The target is a JAB domain-containing protein from Micromonosporaceae: MMSEYPSPAQLALVYAHAADAYPVECCGFIRASDVRRCVNVLDELHRARPAEYRTAATGYAFGVADLRELSDSFDSDDPVRVVYHSHPDVGAYFSAEDARYAVFEGQPVHPVDHLVVDATAEGVRGARLFRFDPAIGAYAAAATYDAPHPAVLP

The starting binder is a nanobody (VHH): DVQLVESGGGLVQPGGSLRLSCAASGDTFSLLSMGWYRQAPGKQRELVATITSYGITKYADSVKGRFTISRDNAKNTVYLQMNSLRPEDTAVYYCNAILRPASVSRYNYWGQGTLVTVSS

Folding the sequences together gives this model.
């Protein structure tokens, strides 16, 4: 089943972000109007509280301004449809941790799909989309995307 | 940091009503998913009601139709309107809030609790 988001053009932008950020996780938003690269602030959080937070190599975090943009979008004409992040060297799966933190008491924390990008030292290998299924109270795989063709670099 | 302060608990007769309030400090209220939990003596803490940052509500079966959770972003406050109270509703009621900045953790905030006693 093909998802309206990301479009092929949007996916290419996400793949570029994941490649640029490697070997750390990237994160960002997809809406009808754009793909917005966010800053992964997890290394900053880790430096402040190393016992509480992992590094950006194994996780991601949005800053407060980006979380506010995400939240405000849902009251707008152009809501965020997909939150994306990349997994350096571990594959495009939705981990048990991802699932635990994406759902609060049987509801999505944010009403969005999640796109996970498989990033490696040799390049991006593809991505998988996960959508909340209210019948099971959890995110489930909804689409799979191939690795990019060699980029037509700008 | 977010601090949560509950109010509105007290003693009420069966069939009565109470409105609990939970005021949140700081400027992140609109980002919070929030809930009410309760703990009766000798029992585990249980979910009563939740409301997401975007307004979707959920209720425990035991309170559906009697309790209503709501939020007022202008006042940084979540409410629990409790109607048709029963002795079984007697508990300490706790406000909870979740802020999710990261895939690998979330901030989880709890109030100190407010006692509701429903007795004949």
């Amino acid at each position: 089943m093909m998802s309206e988001y990301p479009s092929p053009a949007q996916l290419a932008l996400v793949y570029a972000h994941a490649a640029d950020a490697y070997p750390v996780e990237c994160c960002g938003f997809i809406r009808a109007s754009d793909v917005r690269r966010c800053v992964n602030v997890l290394d900053e959080l880790h430096r402040a509280r190393p016992a509480e937070y992992r590094t950006a190599a194994t996780g991601y975090a949005f800053g407060v301004a980006d979380l506010r943009e995400l939240s405000d979008s849902f009251d707008s004409d152009d809501p965020v449809r997909v939150v994306y992040h990349s997994h350096p060297d571990v594959g495009a799966y939705f981990s048990a941790e991802d699932a635990r933190y994406a759902v609060f008491e049987g509801q999505p924390v944010h009403p969005v799909d999640h796109l996970v990008v498989d990033a490696t030292a040799e390049g991006v290998r593809g991505a998988r989309l996960f959508r909340f299924d209210p019948a099971i109270g959890a995110y489930a795989a909804a689409a799979t995307y191939d690795a990019p063709h060699p980029a037509v670099l700008p | 940091d977010v601090q949560l302060v509950e109010s509105g608990g007290g003693l009420v007769q069966p069939g009565g009503s109470l409105r609990l309030s939970c005021a949140a400090s700081g400027d992140t209220f609109s980002l919070l998913s929030m809930g009410w939990y309760r703990q009766a003596p000798g029992k585990q803490r249980e979910l009563v009601a939740t409301i997401t940052s975007y307004g979707i509500t959920k209720y425990a079966d035991s309170v559906k139709g009697r309790f209503t959770i709501s939020r007022d972003n202008a006042k940084n406050t979540v409410y629990l309107q409790m109607n048709s109270l029963r002795p079984e509703d007697t508990a300490v009621y706790y406000c909870n809030a979740i802020l999710r900045p990261a895939s690998v953790s979330r901030y989880n905030y709890w109030g100190q609790g407010t006692l509701v006693t429903v007795s004949s």

The site combines helical residues of the target, including L67, R68 and Y101, with loop residues around Y53, from G59 to F62, and from V103 to P111. Numbering runs sequentially along each chain, without an antibody scheme. All structures and outcomes here are a model's predictions, plausible but untested by experiment. Each step mutates the reference, the best design so far, and is compared with it.

Does the S103T variant show enhanced predicted affinity over the starting design? No, greatly diminished. The binder's S103, in CDR3, rests against target Y60 and hydrogen-bonds to its backbone through both main chain and side chain. With threonine, the model finds no reliable placement for the binder. The hydroxyl survives, so the added methyl branch probably crowds this spot or distorts the loop.

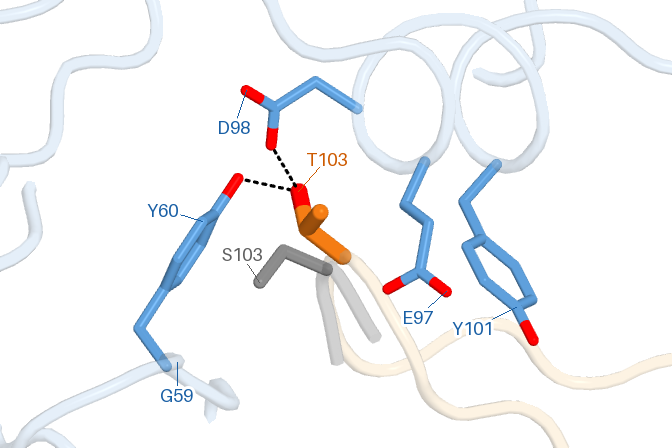
S103T near target G59, Y60 and D98, with the old side chain gray, the new one orange and target residues blue. Dashes in these pictures mark polar contacts in a single prediction; some don't hold up in repeat predictions, and the text doesn't count them.

Is I56L+K58H+I98V predicted to favour binding or disfavour it? Neither, it seems. In the binder's CDR2, L56 lies against target Q107 as isoleucine did, and in CDR3, V98 still meets target F104. H58 loses the lysine's hydrogen bond to the backbone of target E105, while the binder's R100 gains one to the backbone of target V103. These changes may offset each other, and the reference stays.

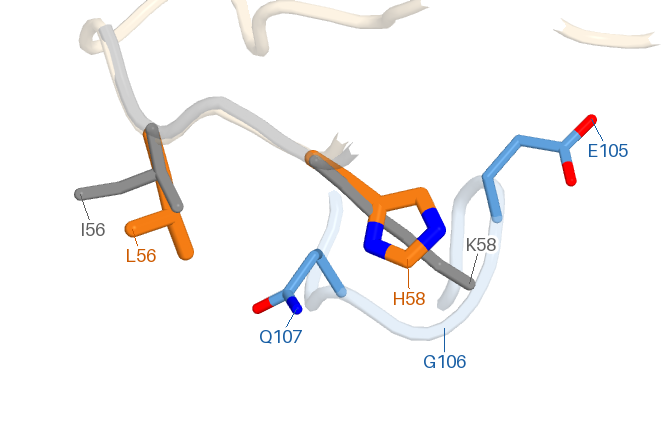
I56L and K58H beside target E105, G106 and Q107.

True or false: L31V+Y54H+R106V is expected to favour binding. False; it is predicted to disfavour it strongly. The mutations touch every CDR. The binder's L31 leans on target L67 and R68. Its Y54 hydrogen-bonds to the backbone of target P108 and covers H110 and P111. Its R106 lies along target Y101 and bonds to the backbone of target R100 and V103. The variant has no dependable pose, and no single mutation can be blamed.

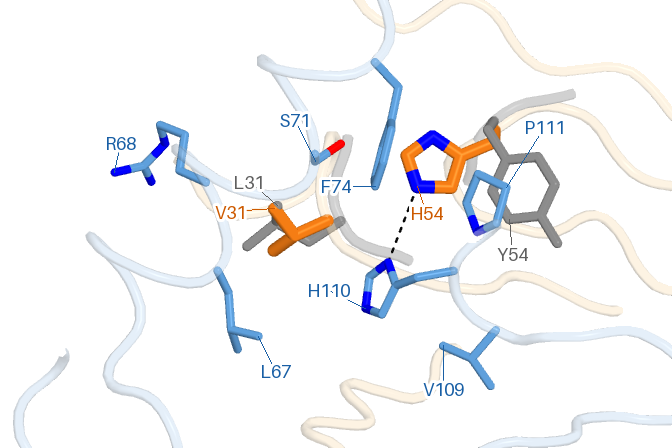
Y54H and L31V with target L67, R68, H110 and P111.

Which direction does predicted binding move with L31D? Sharply downward. The binder's leucine in CDR1 sits against target L67 and R68, and with aspartate the complex becomes uncertain. A nearby arginine can make an acid look attractive, but this patch probably offers mostly nonpolar surface, where a charge is costly to bury.

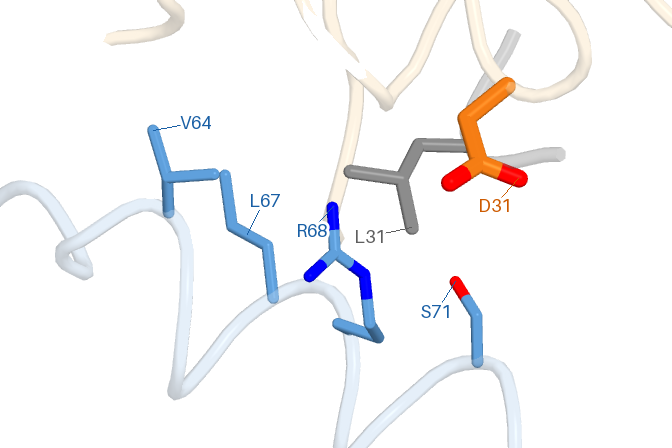
L31D near target V64, L67 and R68.

Does A102L compromise modelled binding relative to the reference? Yes, severely. The binder's A102 touches target A61, between CDR3 residues that pair with the backbone of target Y60 and F62. With leucine, the model cannot settle on a complex. The extra bulk may hinder the close approach that this pairing needs.

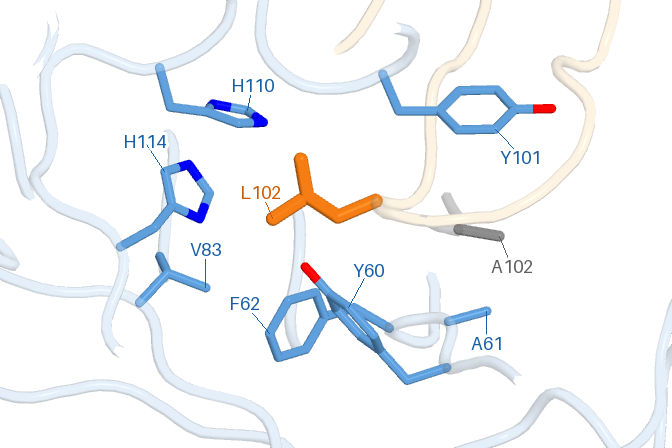
A102L near target Y60, A61 and F62.

Pick the word for the S103R variant's predicted binding: stronger or weaker? Weaker. The binder again gives up the serine fitted against target Y60, and its position becomes unclear. Arginine can donate hydrogen bonds, but is probably too long to reproduce a short bond to the neighbouring backbone.

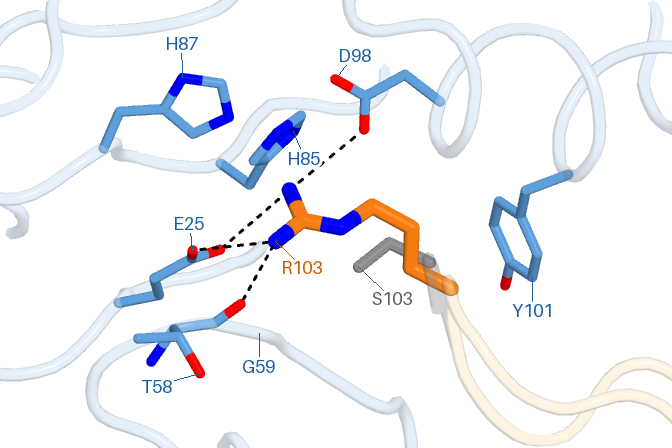
S103R with target E25, G59, D98 and Y101.

Does I56S enhance predicted affinity over the reference? Yes, it does. The binder's isoleucine only rested against target Q107, whereas serine hydrogen-bonds to it. A small hydroxyl seems a better partner for this polar residue than either isoleucine or the leucine tried earlier. I56S is carried forward into the new reference.

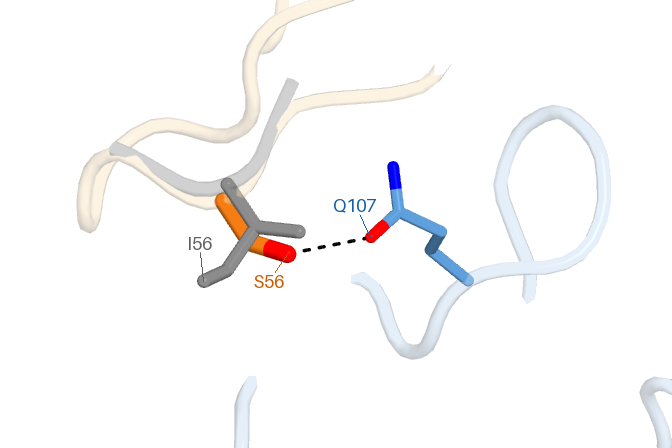
I56S beside target Q107.

Does the model have P101L favouring binding or disfavouring it? Neither, apparently. The binder's residue 101 pairs with target F62 backbone to backbone, which leucine does as well as proline. The binder's V104 also picks up contact with target Y101, to no evident benefit. A main-chain bond plausibly leaves some freedom in the side chain. The reference keeps proline.

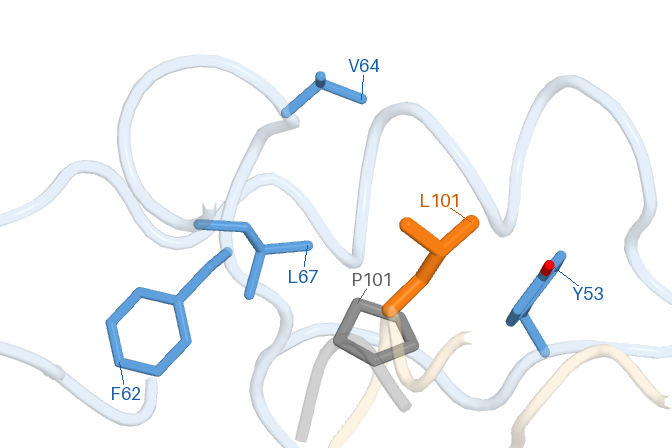
P101L near target F62, V64 and L67.

True or false: S33L+Y54V+R100H would favour binding in the model. False; the predicted loss is large. In the reference, the binder's S33 touches target F104, its Y54 holds target P108, H110 and P111, and its R100 lies on target Y101 and V109. No trustworthy pose emerges for the variant. Losing the tyrosine is a suspect, but the mutations cannot be separated here.

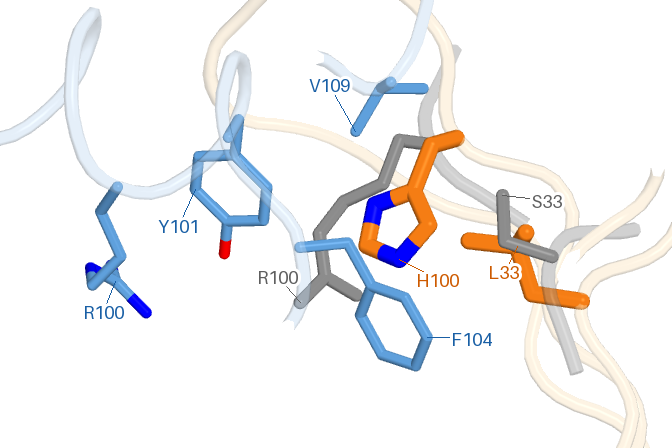
R100H and S33L with target Y101, F104 and V109.

Which way does expected binding move with V104I? Downward. The binder's valine in CDR3 touches target L42. Isoleucine keeps that contact, reaches target R54 and adds a backbone hydrogen bond to target Y101. These contacts do not explain the decline, and they show that touching more of the target need not help.

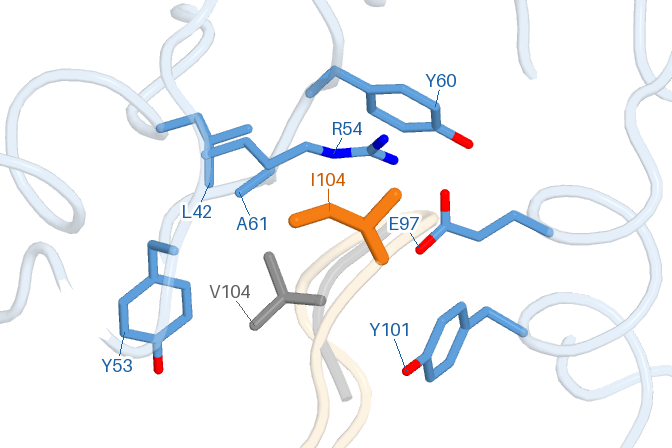
V104I among target L42, R54 and Y101.

Does R100Y compromise predicted binding? No, it is a large improvement. The binder's arginine lay against target Y101 and V109, and tyrosine keeps both while also engaging target F104. An aromatic ring probably suits this largely nonpolar cluster better than a flexible, charged chain. The binder's framework residue L47 loses contact with target E105, evidently at an affordable price. R100Y joins I56S in the reference.

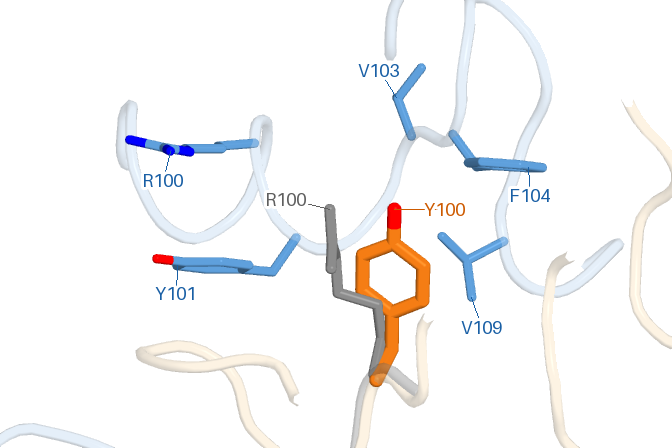
R100Y against target Y101, F104 and V109.

Choose a word for predicted binding with Y54D: stronger or weaker? Much weaker. This mutation isolates the binder's CDR2 tyrosine, and without it the model cannot place the binder with any assurance. Aspartate is probably too short to reach the backbone of target P108, and it offers a charge where a ring covered target H110 and P111.

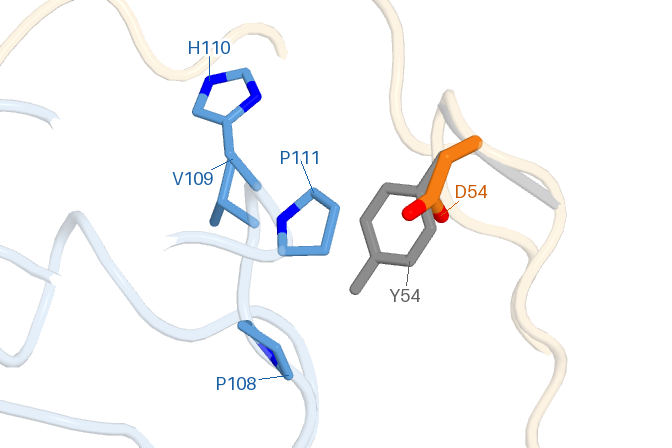
Y54D laid onto the earlier design's pose, beside target P108, H110 and P111.

Does the A102G+V104T+R106K variant show enhanced computed affinity? Yes, enhanced. In CDR3, the binder's A102 touched target A61 and its V104 touched target L42 and R54, but G102 and T104 only graze the target. K106 lies on target Y101 as the arginine did just before this step. Elsewhere, the binder's D27 loses a salt bridge to target R68. The contacts do not account for the gain, though the loop may settle more easily. All three mutations enter the reference, with none singled out for credit.

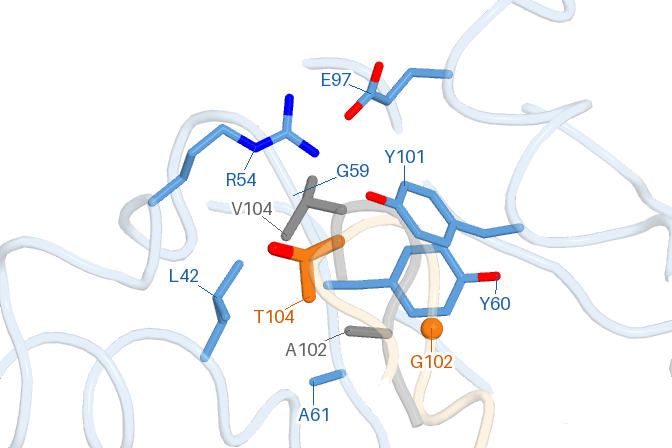
V104T and A102G near target L42, R54, Y60 and A61.

Is Y54M expected to favour binding or disfavour it? It disfavours it heavily. The binder's methionine meets target F74 instead of P108, H110 and P111. Its CDR2 neighbours T52 and S56 also let go of target Q107. Hydrophobic bulk alone seems insufficient, and the tyrosine's ring and hydroxyl probably position this whole loop.

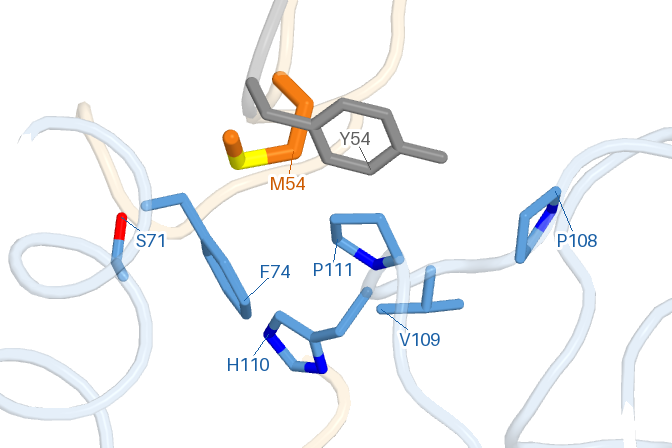
Y54M with target F74, P108, H110 and P111.

True or false: L31A+K58R+T104P is predicted to favour binding. False; binding looks about the same. The binder's A31 keeps target L67 but loses R68. R58 retains the bond to the backbone of target E105 and rests on E105 and Q107. P104 comes closer than threonine did, meeting target R54, E97 and Y101 and making a backbone hydrogen bond to the last.

Elsewhere, the binder's T28, S30 and P101 gain contacts with target V64, D72 and L67 respectively, but its S103 loses a hydrogen bond to the backbone of target Y60. Gains and losses may cancel, and the reference is unchanged.

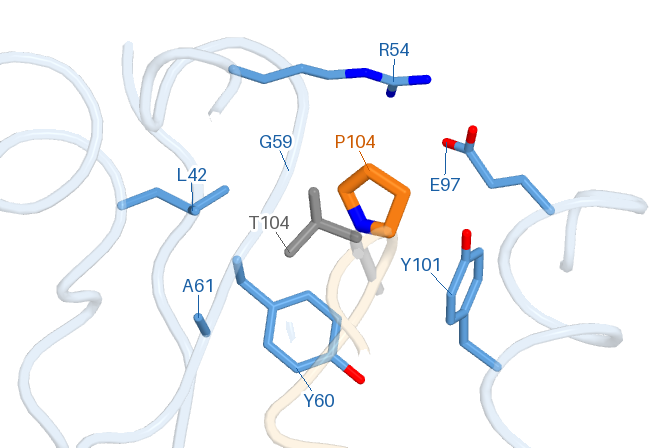
T104P near target R54, E97 and Y101.

Where does modelled binding go with G102Y+T104W+S105W? Downward. The binder's Y102 and W105 merely brush the target, like the small residues they replace. W104 spreads across target L42, Y53, R54, G59, E97 and Y101, with a backbone hydrogen bond to Y101. As with V104I, added contact brings no reward. So much bulk may strain CDR3, but the responsible mutation is unknown.

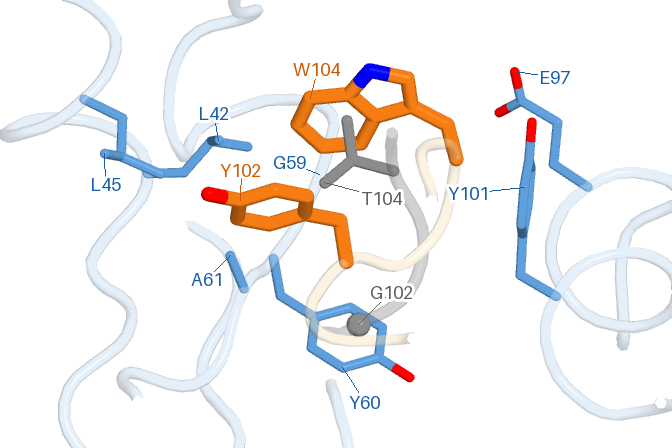
T104W and G102Y with target L42, Y60, E97 and Y101.

Does Y54I+P101M+S103Q compromise expected binding? Yes, it does. The binder's I54 touches target F74 and P111 but loses P108 and H110, and its T52 and S56 again release target Q107. M101 keeps the backbone pairing with target F62 and adds contact with L67, while the binder's T28 reaches target V64. Q103 touches target Y60 and D98 but lacks the serine's hydrogen bonds to target Y60 and R54. Earlier single mutations point to positions 54 and 103 as the likely causes.

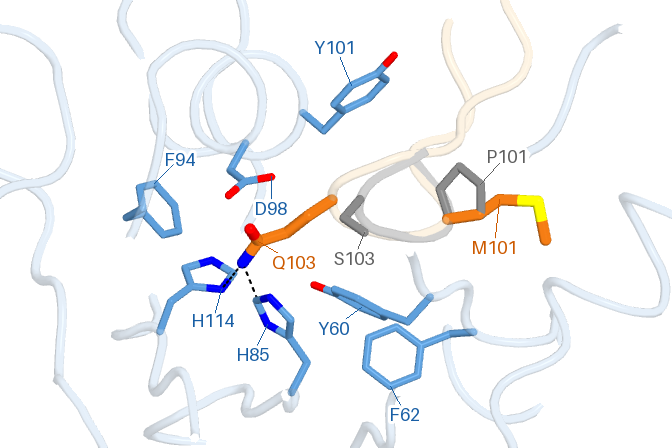
S103Q and P101M near target Y60, F62 and D98.

The best design overall is I56S+R100Y+A102G+V104T+R106K, with a confidently modelled interface and much better predicted binding than the start: DVQLVESGGGLVQPGGSLRLSCAASGDTFSLLSMGWYRQAPGKQRELVATITSYGSTKYADSVKGRFTISRDNAKNTVYLQMNSLRPEDTAVYYCNAILYPGSTSKYNYWGQGTLVTVSS

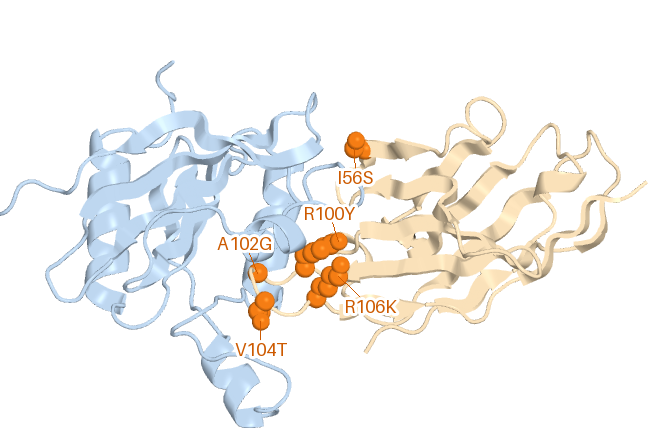
The final complex, with the target pale blue, the binder pale orange and side chains that differ from the start as orange spheres.

For this target, the predictions favour a binder with tyrosine at 54 to hold target P108, H110 and P111, serine at 103 to bond with the backbone of target Y60, and tyrosine at 100 to cover target Y101, F104 and V109. A small hydroxyl at binder position 56 suits target Q107. Binder position 101 pairs with target F62 through its backbone and accepts proline or leucine. In support, the binder's L31 meets target L67 and R68, its I98 meets target F104, and its Y37 and K58 bond to target E105.

The predictions also favour modest side chains at binder positions 102 and 104, with glycine and threonine doing best in company with K106. They warn against replacing the binder's Y54 or S103, putting an acid at its position 31, and enlarging its residues 102 or 104 simply to gain contact.